Mutating a nanobody against a bacterial thioesterase-like protein

The target was a fluoroacetyl-CoA-specific thioesterase-like domain-containing protein from Bacillota, possibly just one domain of the full protein, and the binder was a 115-residue nanobody. All structures and outcomes here came from computer prediction, and none was confirmed by experiment.

Target sequence: MEDLKVGLTAAKTVTVGRDDLAVHVGSGDAEVYATPKLVNLIESVSASLVLEHLSDPELTSVGTLVNISHLAATPEGMKVTAEVEITEVDGRRIVFSVTARDEKDLICKGTHERFVVARTKFISKAKAKLN

Starting nanobody: EVQLVESGGGLVQTGDSLRLSCAASGSTSGIYQMAWFRQAPGKQRELVARVVTGHGAFYADFAKVRFTISRDTAKQTVYLQMSSLRPEDTAVYYCAVWKDEGAYWGQGTQVTVSS

Co-folded model of the target and the binder:
């Protein structure tokens, strides 16, 4: 893909809201930042980095692997910043290294993988399973 | 089917601003991407900016400083605010939107920037 290359980085910061807490997401019953919402943040920043470097509006990316550790709890109201770096580009396959920090600690490290796809064709194949 | 109507083009002088609008009508549910392209005489159509549902706005390098794309979801309208216009911005500007079945294109609006 045209400008996708190893070394590209992106970051995104969110403030942990009530609806981001495990008790309200349904992933557990604690009033701390939910692991699924951390995964969502990681995928969001990674997908946006790919979109920034794809000039063809018919192309997108889909997540294929999330391999992270959620290392520390973050309370409601605190900011979380996720950072990603492309570490491998192999045809349509893209590998990211991932970290996230709250205002005090490292809270996430790991890897994420995405695949560049033609959106219309990809969705059409998925929908064909309904037949 | 989606119909797109661009407006806001015209003849302006170097340094002026223009705001382009593109109203989408018809079967507008499921639009996940809206964009502006431009085509100068003798050149290929090129992306100016796009908005992608869930991810925000993305710009070509030449547009990052001077142009802003935005949308009004209630009106299904996308805007391109162009500032500090230069003669090289002279082109036909096209609106496009994407649904699962593919893209829909407007007829274009002419922007001409005189020196």
């Amino acid at each position: 893909m045209e400008d996708l290359k190893v070394g590209l980085t992106a970051a995104k910061t969110v403030t942990v809201g009530r609806d981001d807490l495990a008790v309200h997401v349904g992933s557990g019953d604690a009033e701390v930042y939910a692991t699924p919402k951390l995964v969502n943040l990681i995928e969001s920043v990674s997908a946006s980095l790919v979109l920034e470097h794809l000039s063809d509006p018919e192309l997108t990316s889909v997540g294929t692997l999330v391999n992270i550790s959620h290392l520390a709890a973050t309370p409601e109201g605190m900011k979380v910043t996720a950072e990603v770096e492309i570490t491998e580009v192999d045809g349509r396959r893209i590998v990211f290294s991932v970290t996230a920090r709250d205002e005090k600690d490292l809270i996430c490290k790991g890897t994420h993988e995405r695949f560049v796809v033609a959106r219309t064709k990809f969705i059409s194949k998925a929908k064909a399973k309904l037949n | 089917e989606v119909q797109l109507v661009e407006s806001g083009g015209g003849l302006v002088q170097t340094g002026d601003s223009l705001r382009l609008s593109c109203a989408a009508s018809g079967s507008t549910s499921g639009i996940y991407q809206m964009a502006w392209f431009r085509q100068a005489p003798g050149k290929q159509r090129e992306l100016v900016a796009r908005v992608v549902t869930g991810h925000g706005a993305f710009y070509a390098d030449f547009a990052k400083v001077r142009f802003t794309i935005s949308r009004d979801t209630a009106k299904q309208t996308v805007y391109l605010q162009m500032s500090s216009l230069r003669p090289e911005d002279t082109a036909v500007y096209y609106c496009a939107v994407w649904k699962d079945e593919g893209a829909y294109w407007g007829q274009g609006t002419q922007v001409t920037v005189s020196s």

Residues are numbered sequentially along each chain, not by an antibody scheme. The site on the target took in a helical stretch from S44 to E52, the loop from L54 to E58, the strand residue L59, and a second helical patch of R119, T120, I123 and K127. Each step made one mutation in the working design, meaning the best nanobody so far, and was compared with it.

The first step was E101T, in the binder's CDR3, where the glutamate only grazed the target's T120. The predicted grip on the target neither tightened nor loosened, and the mutation was not kept. The threonine made no lasting contact. The binder's D100 also lost its backbone hydrogen bond to T120 and its packing on I123, apparently at little cost.

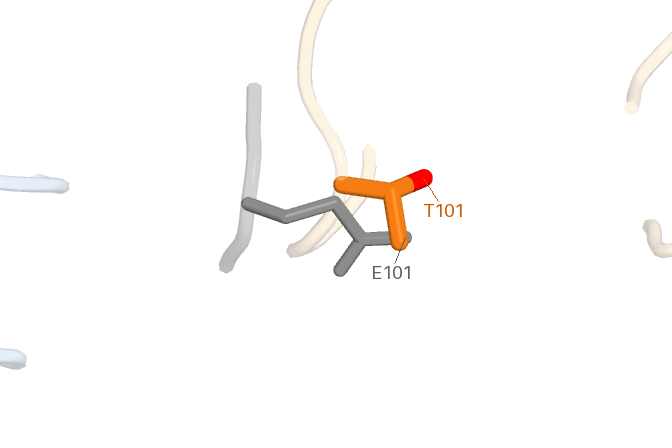
E101T with no target residue near enough to draw; in the close-ups, the old side chain is gray, the new one orange and target residues blue. In every panel, a dashed line is a polar contact in that particular model; the text follows the consensus of the predictions, so the two can differ.

Next came F58M in CDR2, replacing a ring that rested on the target's S48, L51 and E52. Under this mutation, predicted affinity moved sharply downward, and F58 stayed. The variant could not be placed on the target with confidence. Methionine is hydrophobic, but its flexible chain may be a poor substitute for a flat ring against a helix.

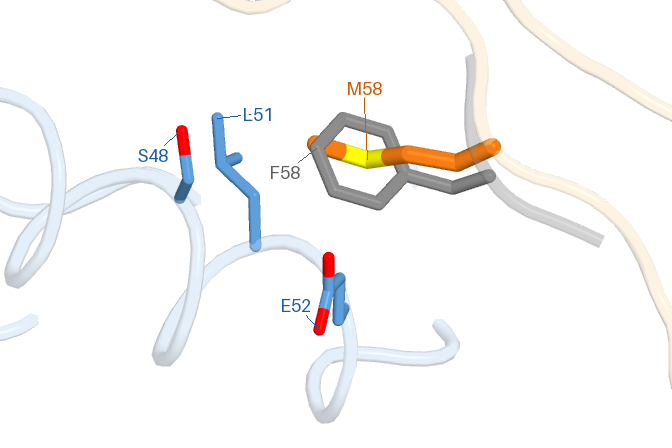
F58M beside the target's S48, L51 and E52.

T53S shortened a CDR2 residue that had no consistent contact with the target. Benchmarked against the working design, it ranked about equally for predicted binding and was set aside. Serine made no consistent contact either, so the missing methyl group probably had little to do at the interface.

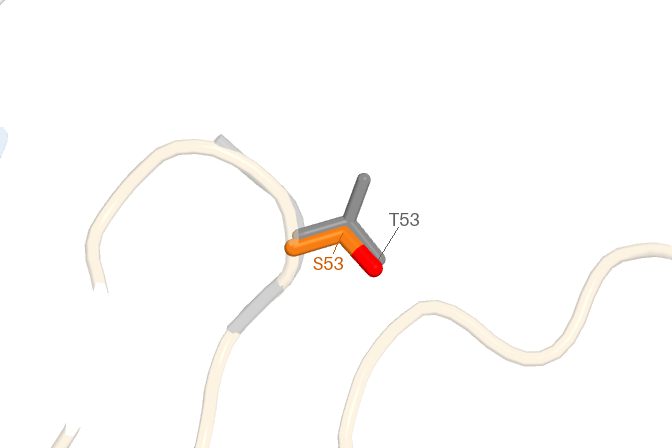
T53S, with no target residue close enough to show.

F58G removed the whole side chain that lay across the target's S48, L51 and E52. It seemed highly unfavorable to predicted binding and was dropped. No reliable binding pose emerged. Glycine offers nothing to cover the helix, and it may also have loosened the binder's backbone.

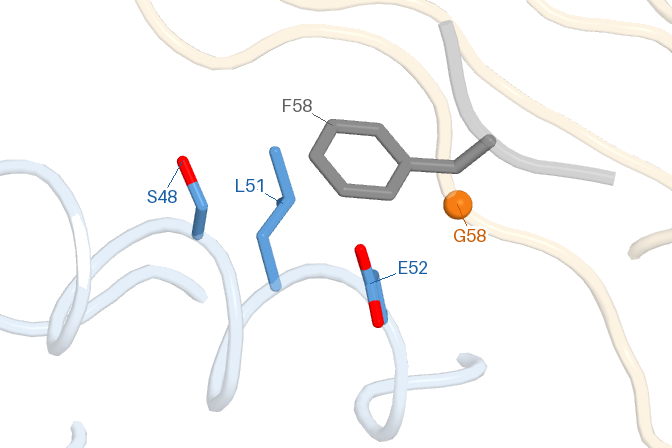
F58G with target residues S48, L51 and E52.

V52L added one carbon to a CDR2 valine that touched the target's L51. When its effect on binding was computed, the call was strongly unfavorable, so valine remained. The variant's placement was uncertain. The longer leucine may have crowded a tight spot or disturbed the shape of CDR2.

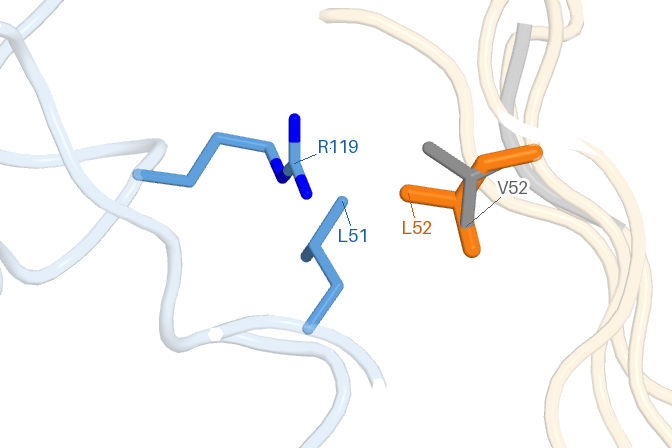
V52L near the target's L51 and R119.

R50M replaced a CDR2 arginine that hydrogen-bonded to the backbone of the target's L51 and L54. Against the working design, predicted binding was far weaker, and the mutation was discarded. The model found no trustworthy pose. Arginine can donate hydrogen bonds to backbone carbonyls exposed at the end of a helix, and methionine's inability to do so probably mattered.

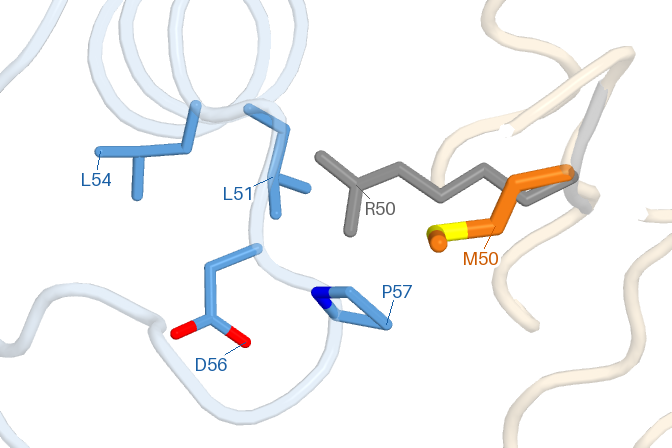
R50M laid onto the earlier design's pose, with the target's L51, L54, D56 and P57.

R50I put a branched hydrophobic residue in place of that same arginine and its bonds to the target's L51 and L54. The modelled grip loosened greatly, and R50 was retained. This variant also lacked a dependable pose. Both substitutions suggested that hydrophobic bulk could not replace the arginine's long, polar reach.

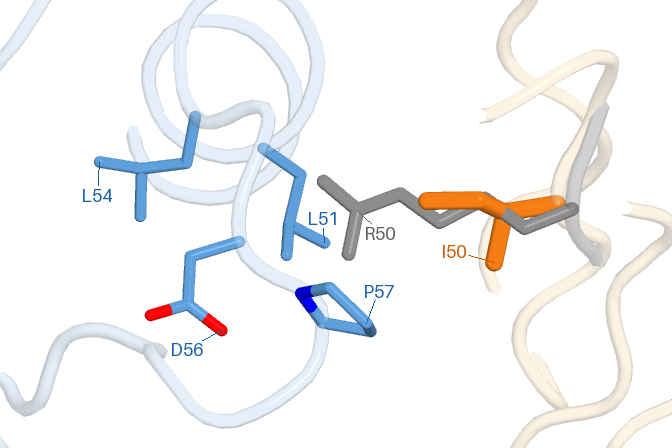
R50I overlaid on the earlier design's pose, alongside the target's L51, L54, D56 and P57.

F58I tried isoleucine in place of the ring covering the target's S48, L51 and E52. Predicted affinity moved downward, plainly though less steeply than with methionine or glycine, and the mutation was left out. With no well-defined pose, the smaller loss had no clear explanation, but isoleucine presumably could not reproduce the ring's broad face.

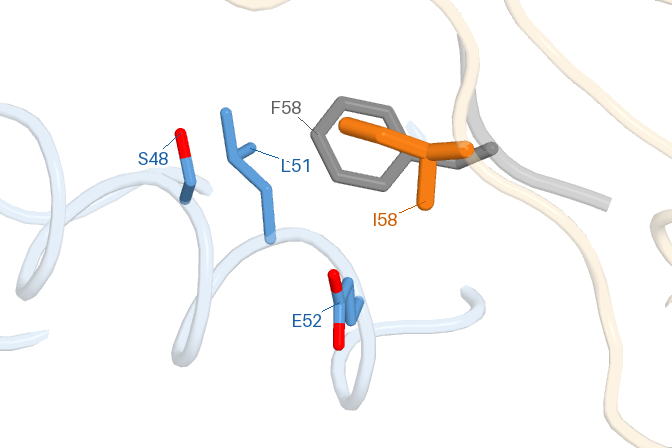
F58I against the target's S48, L51 and E52.

F58Q offered a polar amide where phenylalanine met the target's S48, L51 and E52. It ranked far below the working design for predicted binding and was not adopted. Glutamine could in principle hydrogen-bond to serine or glutamate, yet no convincing pose formed. Covering L51 may have mattered more than pairing with its polar neighbors.

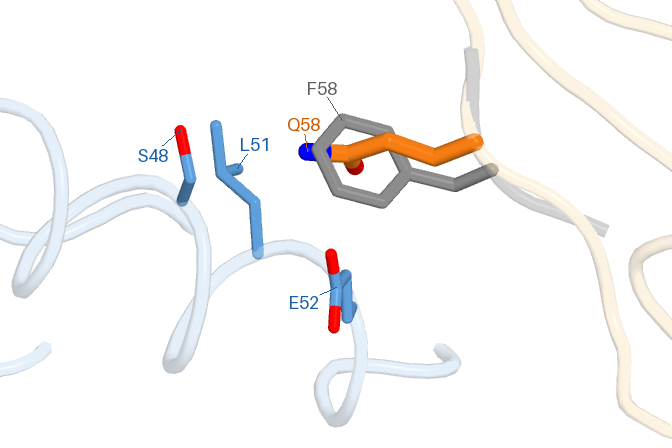
F58Q and the target's S48, L51 and E52.

H55F changed a CDR2 histidine that packed against the target's A47 and L51 and hydrogen-bonded to S48. It appeared favorable to predicted binding and joined the working design. The phenylalanine lay against A47, S48 and L51, giving up the hydrogen bond, while the binder's V52 lost contact with L51. A larger, nonpolar ring probably suited this alanine and leucine surface well enough to outweigh both losses.

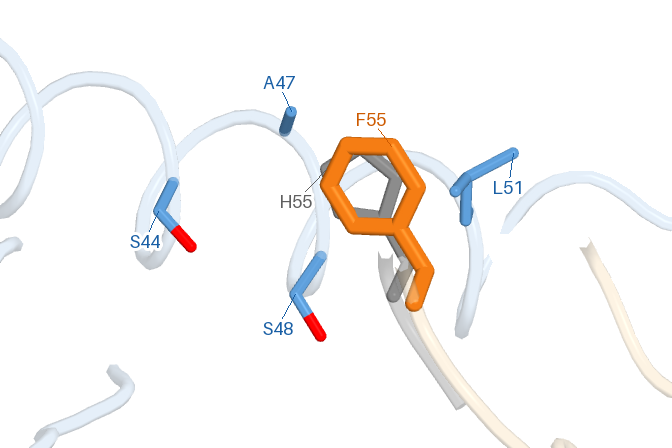
H55F with the target's S44, A47, S48 and L51.

W98Y altered a CDR3 tryptophan that sat against the target's P57 and hydrogen-bonded to E58. The computed verdict on binding was favorable, and Y98 was carried forward with F55. The tyrosine packed against both P57 and E58, without the hydrogen bond. Aromatic rings pair well with proline, and the smaller one may have fitted this loop more closely.

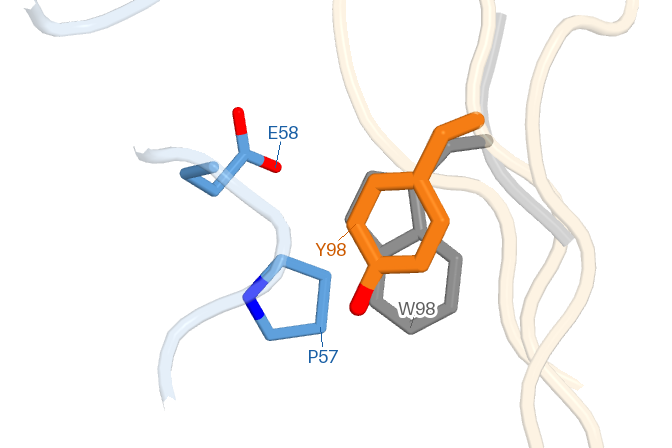
W98Y beside the target's P57 and E58.

Y32R, in CDR1, replaced a tyrosine that leaned on the target's R119. Compared with the working design, predicted binding was stronger, so R32 was added to it. The new arginine still packed against R119, despite their shared positive charge. The binder's K99 gained a backbone hydrogen bond to R119, while D100 lost its own to T120. Arginines can stack, and nearby D100 may have softened the repulsion, although the contacts did not fully explain the gain.

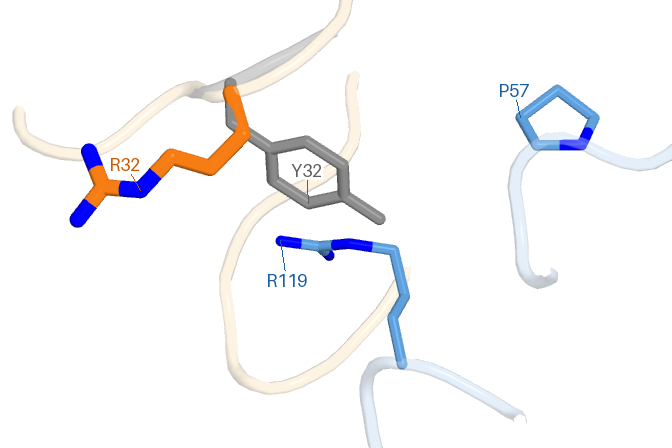
Y32R near the target's P57 and R119.

D100S removed the charge from a CDR3 aspartate that formed salt bridges with the target's R119 and K127 and touched I123. The predicted grip loosened, and the aspartate stayed. Serine kept the I123 contact and hydrogen-bonded to K127, but both salt bridges went, as did the bond from the binder's K99 to R119. A neutral hydroxyl was probably too little for such a positive patch.

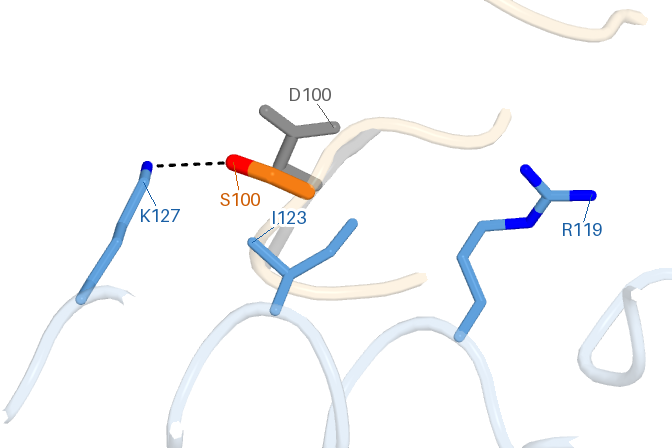
D100S with the target's R119, I123 and K127.

F58L substituted leucine for the ring resting on the target's S48, L51 and E52. Expected affinity moved steeply downward, and the working design kept F58. The model could not settle on a pose. All five replacements lacked an aromatic ring, suggesting that its shape counted for more than hydrophobicity alone.

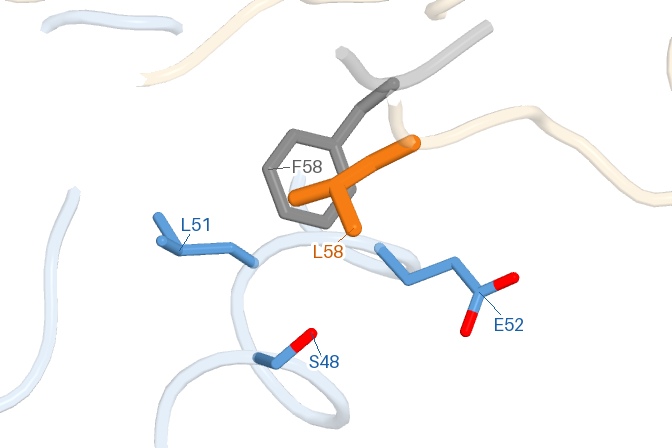
F58L next to the target's S48, L51 and E52.

R32W put tryptophan in place of the arginine packed against the target's R119. Set against the working design, it ranked much lower for predicted binding and was not kept. Tryptophan still touched R119, but three other contacts vanished: the binder's F55 with S44, K99 with R119, and D100 with I123. Bulkier than tyrosine and less flexible than arginine, it may have shifted the whole nanobody.

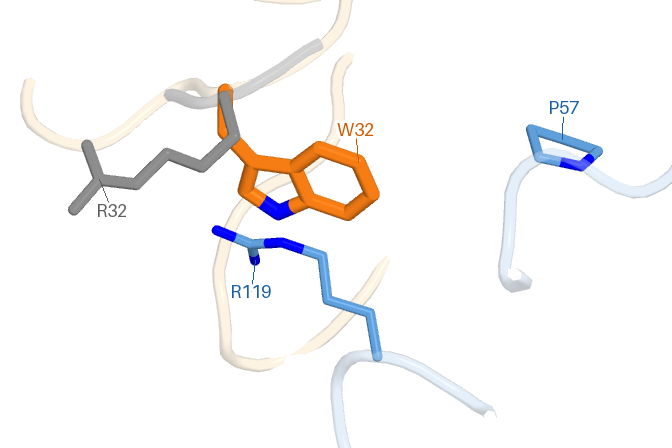
R32W with target residues P57 and R119.

A103P changed a CDR3 alanine that just brushed the target's E58. It seemed unfavorable to predicted binding, and alanine was retained. Proline had equally little contact with E58. The binder's L47 gained packing on P57, but K99 lost its hydrogen bond to R119. Proline's restricted backbone may have reshaped CDR3.

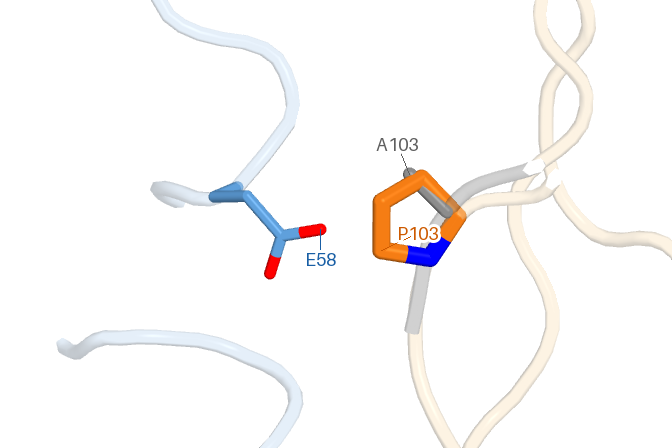
A103P near the target's E58.

The best design overall was Y32R+H55F+W98Y. It ranked far above the starting nanobody for predicted binding, although its modelled interface was only moderately confident.

Final nanobody: EVQLVESGGGLVQTGDSLRLSCAASGSTSGIRQMAWFRQAPGKQRELVARVVTGFGAFYADFAKVRFTISRDTAKQTVYLQMSSLRPEDTAVYYCAVYKDEGAYWGQGTQVTVSS

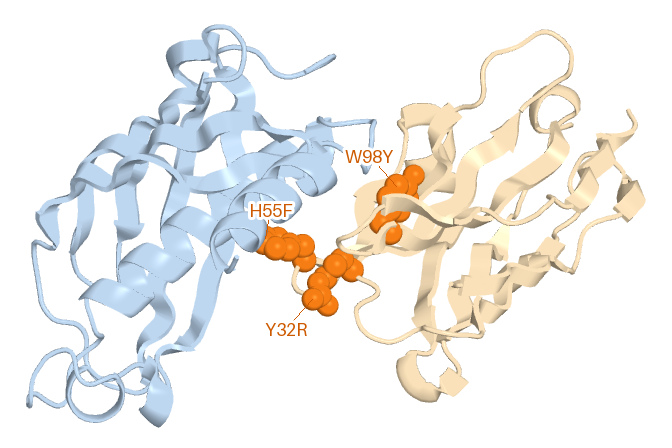
The final complex, with the target pale blue, the binder pale orange and the side chains that differ from the start as orange spheres.

On the target's helix from S44 to E52, the predictions favored two phenylalanines, at binder positions 55 and 58, with a compact valine at 52. For the adjoining loop, they favored arginine at 50 to bond with the target's L51 and L54 backbone, and tyrosine at 98 against P57 and E58. The binder's Q33 and F37 also met P57, and L47 touched S55, though none of these three was varied. At the positive patch, the preference was for aspartate at 100, bridging the target's R119 and K127, and arginine at 32 against R119.

The predictions argued against nonaromatic residues at binder position 58, hydrophobic replacements at 50, leucine at 52, tryptophan at 32, losing the charge at 100 and proline at 103. The mutations tried at 53 and 101, which had little or no contact with the target, made no appreciable predicted difference.